Interviewer: The binder covers a patch of helices and loops on a response regulator from Mailhella, possibly one domain of the full protein.

The target sequence is MEALVITPRPDFWDALRPAFAAHEASLRCVPTLEEGYALLRTSRFDLALLDLDVDTDALRKAAIGVLSINAMVNMASVCGMGEEKFHSAMEGLGLIMDLPRTPDEADIGRLLEALRVIMG

The starting minibinder, 72 residues long, is MDLLDAFLEFMEKEHPEDVEFVKEIIPREELREFVERIDRKYSGLSPRELRAVFFAAFKDLRRLAIKRRRAA

Modelled complex:
Amino acid sequence: MEALVITPRPDFWDALRPAFAAHEASLRCVPTLEEGYALLRTSRFDLALLDLDVDTDALRKAAIGVLSINAMVNMASVCGMGEEKFHSAMEGLGLIMDLPRTPDEADIGRLLEALRVIMG
Amino acid sequence: MDLLDAFLEFMEKEHPEDVEFVKEIIPREELREFVERIDRKYSGLSPRELRAVFFAAFKDLRRLAIKRRRAA
Repeated sequence: MEALVITPRPDFWDALRPAFAAHEASLRCVPTLEEGYALLRTSRFDLALLDLDVDTDALRKAAIGVLSINAMVNMASVCGMGEEKFHSAMEGLGLIMDLPRTPDEADIGRLLEALRVIMG
Repeated sequence: MDLLDAFLEFMEKEHPEDVEFVKEIIPREELREFVERIDRKYSGLSPRELRAVFFAAFKDLRRLAIKRRRAA
């Protein structure tokens, strides 16, 4: 299992590599949405994590951009917006969940277990 | 053909077993309301983008169906 992480804070995600590895997953971080799109065109990822510091309209546009390149990739956001707001704002774009702004090992585990259920 | 039927027919070409599963778990009127909501929310997209969104929306429905089966 391989995750693409679009994030301005790669050191934060590097510290979570052991949590990903505990679930037999690896990650590759890129600093911008454009670099994420470029990788999505040339490589396969099971998950795209959108760790973007943007409002919900911009987040939806970013997710649509990912889908326009590969509609099969699963996505998650890292905004801490809460379940009701996440469902209403992001419904229909294939985001499997929204993580807290500072996710921990348990959050990563919950995400990757949910992804495995979807992938079957 | 209504929008729900067109959506399900489109998905059935690639994922017939998943379509059957979703239809068994989620009531038809709930499926219609969802599909109509997505169509309204994203109607301004290009046809290619909208096709990708509807595929993603089906993945949302499948995830909901899995959750409901597990809760049953």

What does that surface offer?

Designer: Hydrophobic side chains such as the target's Ile64, Leu67 and Ile118, and exposed backbone in the loops around Met72 and Gly92. The binder covers it mainly with its third and fourth helices. All structures and outcomes here are computational predictions, untested by experiment.

Interviewer: Take binder Arg48 to Gly. That arginine, in the fourth helix, hydrogen bonds to the backbone of target Ser68.

Designer: The variant ties with the parent sequence in silico and is set aside. Glycine makes no lasting contact, so that bond seems dispensable.

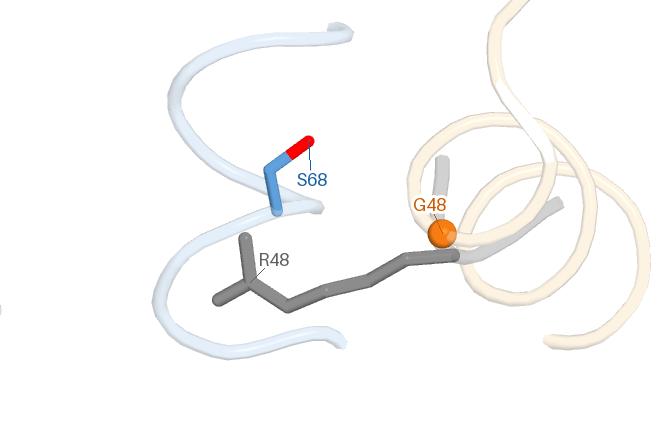
Binder Arg48 to Gly near target Ser68, with the old side chain gray, the new one orange and target residues blue. In every panel, a dashed line is a polar contact in that particular model; the discussion ignores those that don't recur across predictions.

Interviewer: What about Ala52 to Gly with Ala56 to Lys? Both fourth-helix alanines rest against target Leu67, and Ala56 also meets Leu93.

Designer: This pair underperforms badly in silico, with no reliable binding arrangement predicted. Lysine may be too long for the space, and glycine may loosen the helix, but their effects can't be separated.

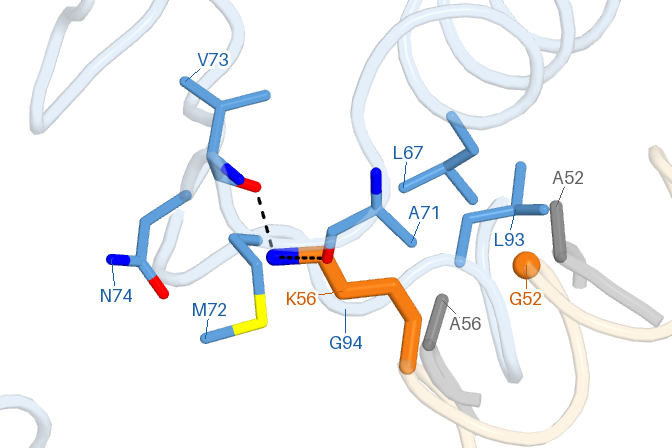
Binder Ala52 to Gly and Ala56 to Lys, near target Leu67, Leu93 and Gly94.

Interviewer: And Ala56 to Asp alone, against those same leucines?

Designer: It also falls far below the parent in silico, and the model cannot place it confidently. Burying a larger, charged group against leucines is probably costly.

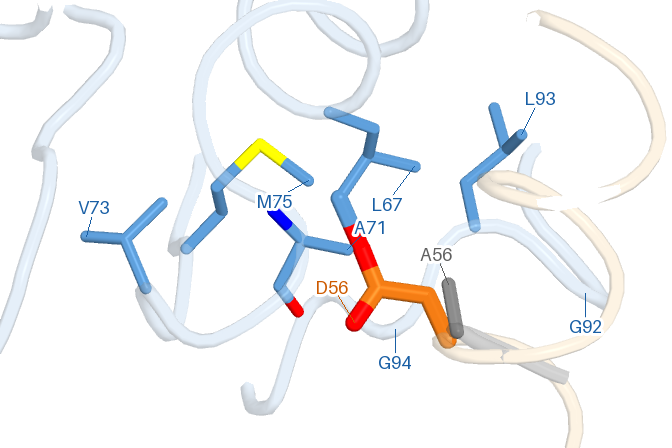
Binder Ala56 to Asp, near target Leu67, Leu93 and Gly94.

Interviewer: Next, Phe55 to Asn with Arg63 to Tyr, both in the fourth helix. Phe55 lies against target Ala71 and Met72. Arg63 hydrogen bonds to the Leu95 backbone and leans on Ile96 and Ile118.

Designer: The computed result is about level, so the parent stays. Asparagine only grazes Ala71, while tyrosine loses the hydrogen bond but still covers both isoleucines. That nonpolar contact may be what matters at 63, though the mutations could offset each other.

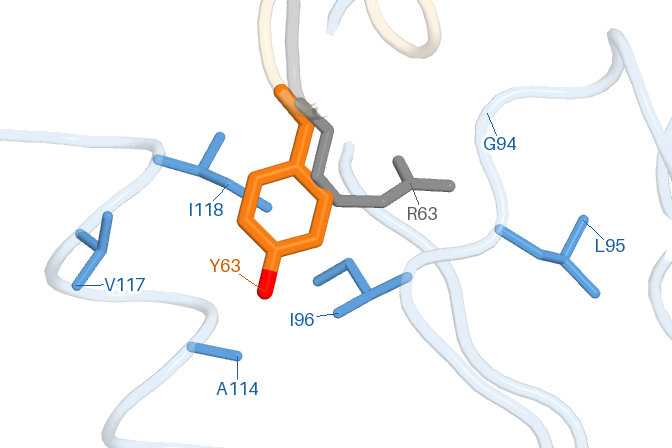
Binder Arg63 to Tyr, near target Leu95, Ile96 and Ile118.

Interviewer: Suppose Phe55, beside target Ala71 and Met72, goes to Trp instead.

Designer: That underperforms in silico. Tryptophan loses Met72 and only brushes Ala71, suggesting that the bigger ring fits this spot poorly.

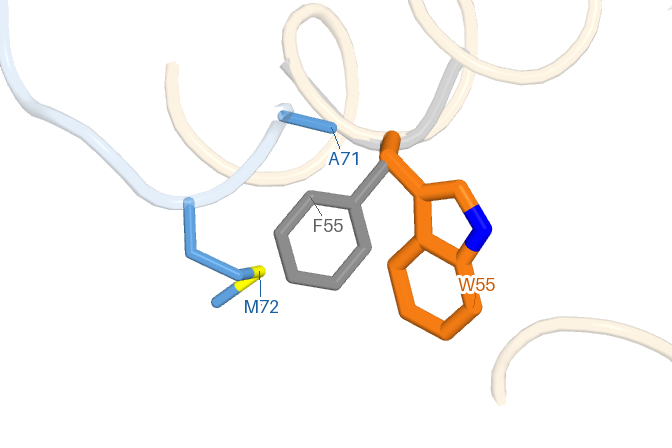
Binder Phe55 to Trp, near target Ala71 and Met72.

Interviewer: How about Ala57 to Asn? This fourth-helix alanine sits on target Gly92, and their backbones share a hydrogen bond.

Designer: In silico it underperforms by a wide margin, with no dependable pose. Backbones that close probably leave little room for a larger side chain.

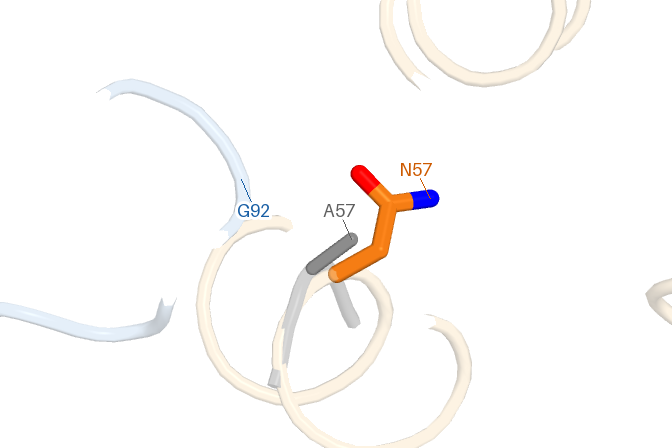
Binder Ala57 to Asn, near target Gly92.

Interviewer: Further along that helix, Arg62 hydrogen bonds to the backbone of target Ile118. What does Arg62 to Gln do?

Designer: It greatly underperforms the parent in silico. Glutamine holds no contact. Binder Arg63 gains a bond to the Gly94 backbone, but Lys59 loses Val73 and Arg70 loses Val117. Arginine's reach and charge likely anchor this end of the interface.

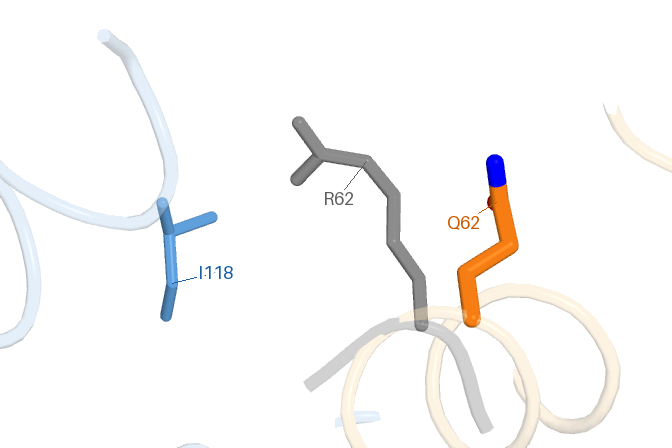
Binder Arg62 to Gln, near target Ile118.

Interviewer: Consider Phe34 to Tyr with Arg63 to Phe. Phe34, in the third helix, touches target Glu91, and Arg63 meets Leu95, Ile96 and Ile118.

Designer: The prediction hardly moves, and neither mutation is kept. Tyrosine retains Glu91, and binder Lys41 no longer sits near the like charge of target Arg60. Phenylalanine covers both isoleucines, again suggesting that the bond to Leu95 is optional.

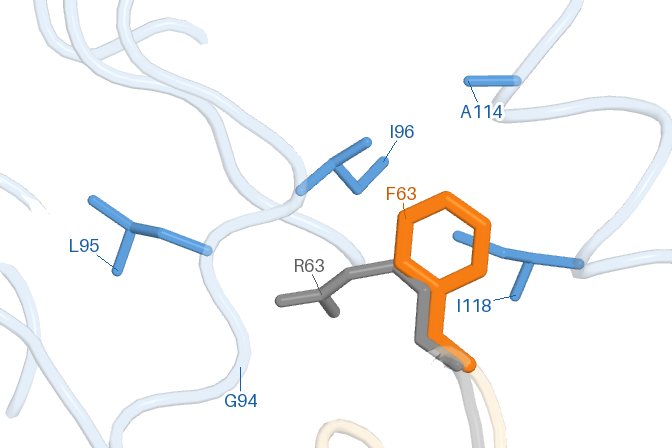
Binder Arg63 to Phe, near target Leu95, Ile96 and Ile118.

Interviewer: What of Lys41 to Pro? Besides neighboring target Arg60, this third-helix lysine hydrogen bonds to the backbone of Ser88 and Ala89.

Designer: The variant underperforms severely in silico and finds no convincing placement. Proline cannot make those bonds and probably distorts the helix too.

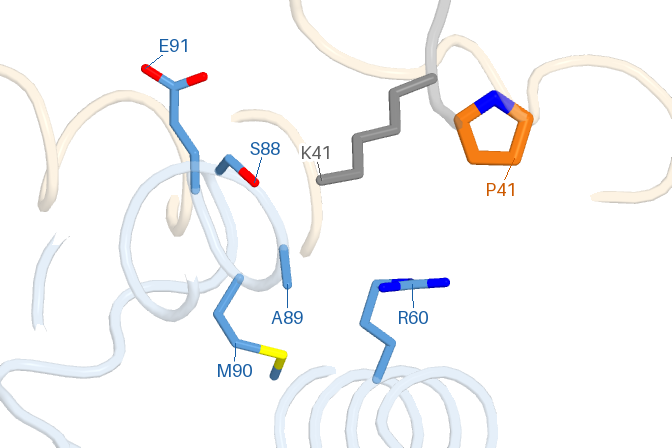
Binder Lys41 to Pro, with the variant laid onto the parent's pose, near target Arg60, Ser88 and Ala89.

Interviewer: Then Leu45 to Phe with Phe55 to Tyr? Leu45, in the loop before the fourth helix, touches target Ile64, and Phe55 touches Ala71 and Met72.

Designer: Together they underperform heavily in silico. Yet both rings keep those partners, binder Val53 gains Ile64, and Lys41 is no longer near target Arg60. The contacts don't explain the drop.

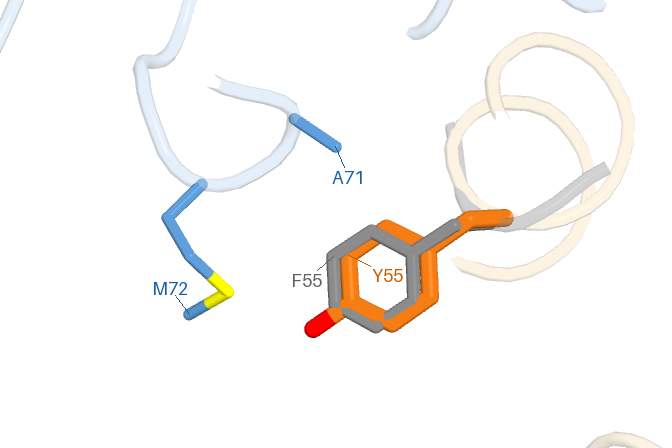
Binder Phe55 to Tyr, near target Ala71 and Met72.

Interviewer: What about Leu31 to Ala, in the third helix, with Ser46 to Gly, in the following loop? Neither residue steadily touches the target.

Designer: This variant outperforms in silico and becomes the parent sequence. The new residues make no steady contact either. An effect on the binder's own fold is possible, but neither mutation can be credited alone.

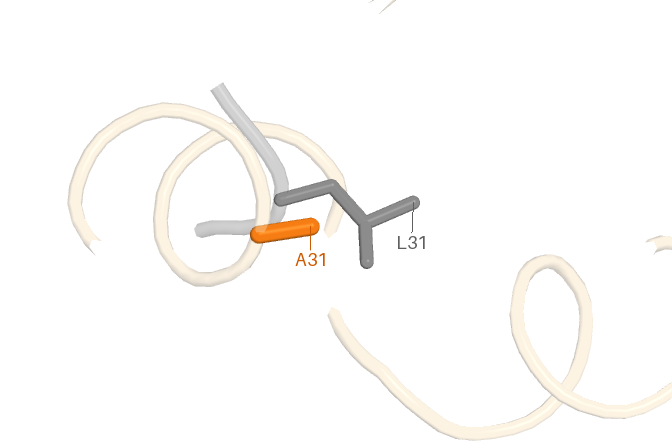
Binder Leu31 to Ala, with no target residue close enough to draw.

Interviewer: On that parent, take Phe7 to Leu with Lys59 to Asn. Phe7, in the first helix, has no stable target contact. Lys59, in the fourth, hydrogen bonds to target Asn74 and the backbone of Ala71, Met72 and Val73.

Designer: The pair underperforms in silico. Leu7 stays off the target, and asparagine merely skims Ala71 and Met72. Binder Arg63 picks up Asn74, but Ala57 loses Gly92 and Asp60 loses its bond to Leu93. Asparagine is probably too short to replace lysine, although Leu7 may contribute.

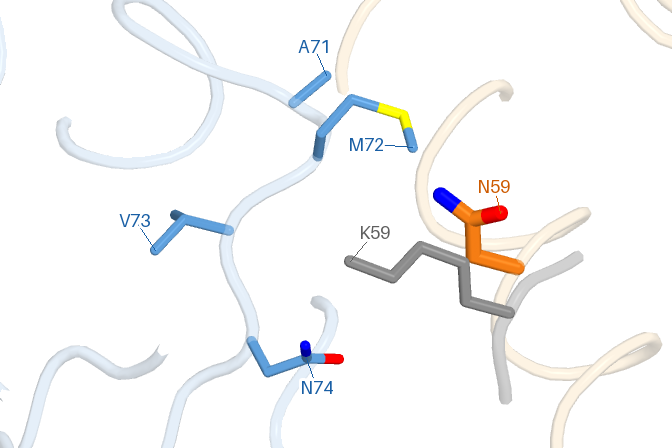
Binder Lys59 to Asn, near target Ala71, Met72, Val73 and Asn74.

Interviewer: And Lys41 to Gly with Phe55 to Gln? Here Lys41 rests on target Arg60 and bonds to Ser88 and Ala89, while Phe55 covers Ala71 and Met72.

Designer: Again the variant underperforms in silico. Glycine loses those contacts and glutamine keeps only Ala71, though binder Tyr42 gains a bond to the Glu91 backbone. Losing lysine's bonds would fit the proline result, but position 55 may share the blame.

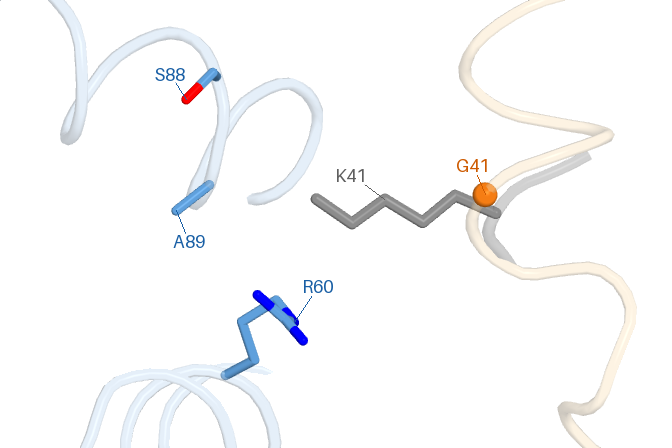
Binder Lys41 to Gly, near target Arg60, Ser88 and Ala89.

Interviewer: How does Ala56 to Gly fare, where the methyl group meets target Leu67 and Leu93?

Designer: It outperforms the parent in silico and is carried forward. Gly56 forms a backbone-to-backbone hydrogen bond with target Gly94. Binder His15 gains Met72, Ala52 gains Ser68 and Val53 gains Ile64. Meanwhile Leu45 eases off Ile64, Ala57 stops packing against Gly92, and Lys59 loses its Met72 bond. Removing the methyl probably lets the backbones approach, consistent with the poor showing of lysine and aspartate.

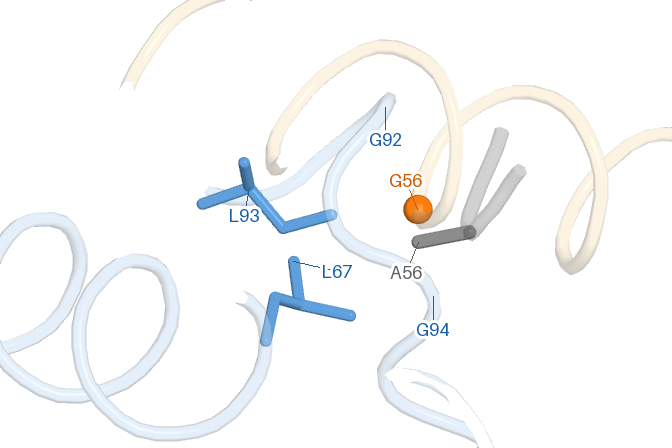
Binder Ala56 to Gly, near target Leu67, Leu93 and Gly94.

Interviewer: What about Arg63 to Lys, at its contact with target Leu95, Ile96 and Ile118?

Designer: The two are comparable in silico, so arginine stays. Lysine bonds to the backbone of Leu95 and Ile96 and lies against Ile118. Every residue tried here reaches Ile118, which may explain the tolerance.

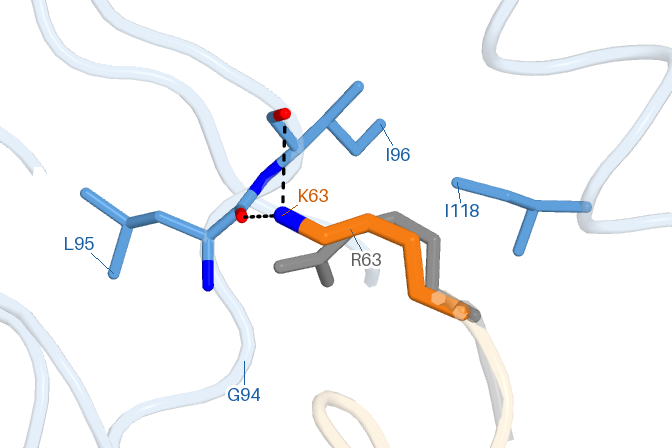
Binder Arg63 to Lys, near target Leu95, Ile96 and Ile118.

Interviewer: And Ser43 to Ala, a loop position without regular target contact?

Designer: It neither outperforms nor underperforms in silico, and isn't adopted. Alanine also stays clear of the target, which probably explains why.

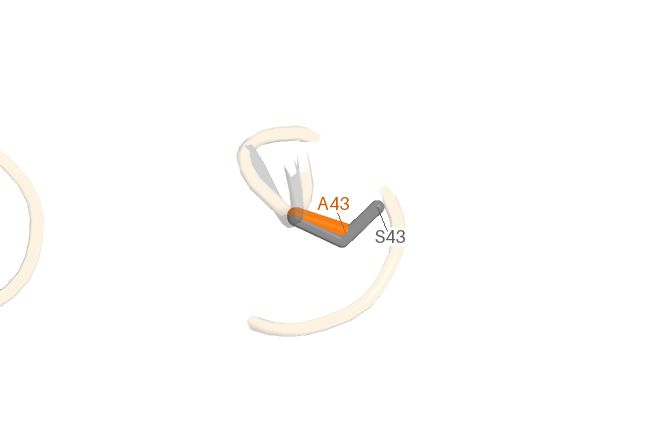
Binder Ser43 to Ala, with no target residue close enough to draw.

Interviewer: Take Leu45 to Lys with Arg62 to Ala. Leu45 now only grazes target Ile64, and Arg62 still bonds to the Ile118 backbone.

Designer: This combination underperforms in silico. Lysine brushes target Lys61 and Ile64, while alanine makes no lasting contact. The lost Ile118 bond echoes the glutamine variant, though adding positive charge near Lys61 could also hurt.

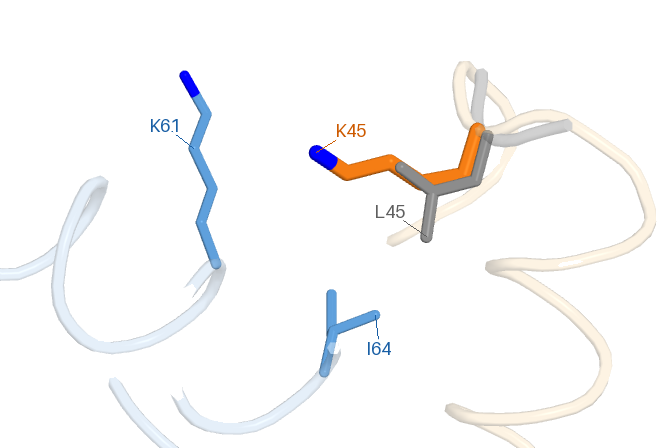
Binder Leu45 to Lys, near target Lys61 and Ile64.

Interviewer: Which design comes out best overall?

Designer: The one carrying Leu31 to Ala, Ser46 to Gly and Ala56 to Gly. It far outperforms the start in silico, with a confidently predicted interface.

Its sequence is MDLLDAFLEFMEKEHPEDVEFVKEIIPREEAREFVERIDRKYSGLGPRELRAVFFGAFKDLRRLAIKRRRAA

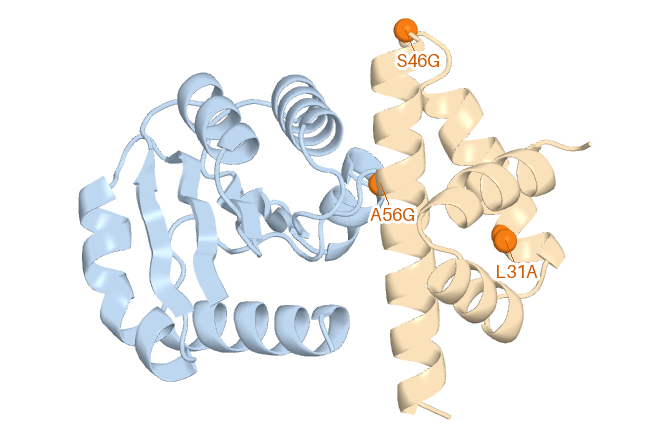
The final complex, with the target pale blue, the binder pale orange and side chains that differ from the start as orange spheres.

Interviewer: So what does this target want from a binder?

Designer: The predictions favor a helix lying close against the target's Gly92 to Gly94 loop, with glycine at binder position 56 and a small residue at 57. Around it, they favor long, positive side chains that reach target backbone: Arg62 most clearly, and probably Lys41 and Lys59. Binder Tyr42, Ala52 and Val53 cover the hydrophobic patch, Asp60 bonds to the loop, and Arg37 pairs with target Glu91, though none was varied alone.

Position 63 appears to accept long or aromatic side chains against Ile118, and Arg48 looks expendable. The predictions argue against bulk or charge at 56, enlarging 57, tryptophan at 55, proline at 41 and shortening Arg62.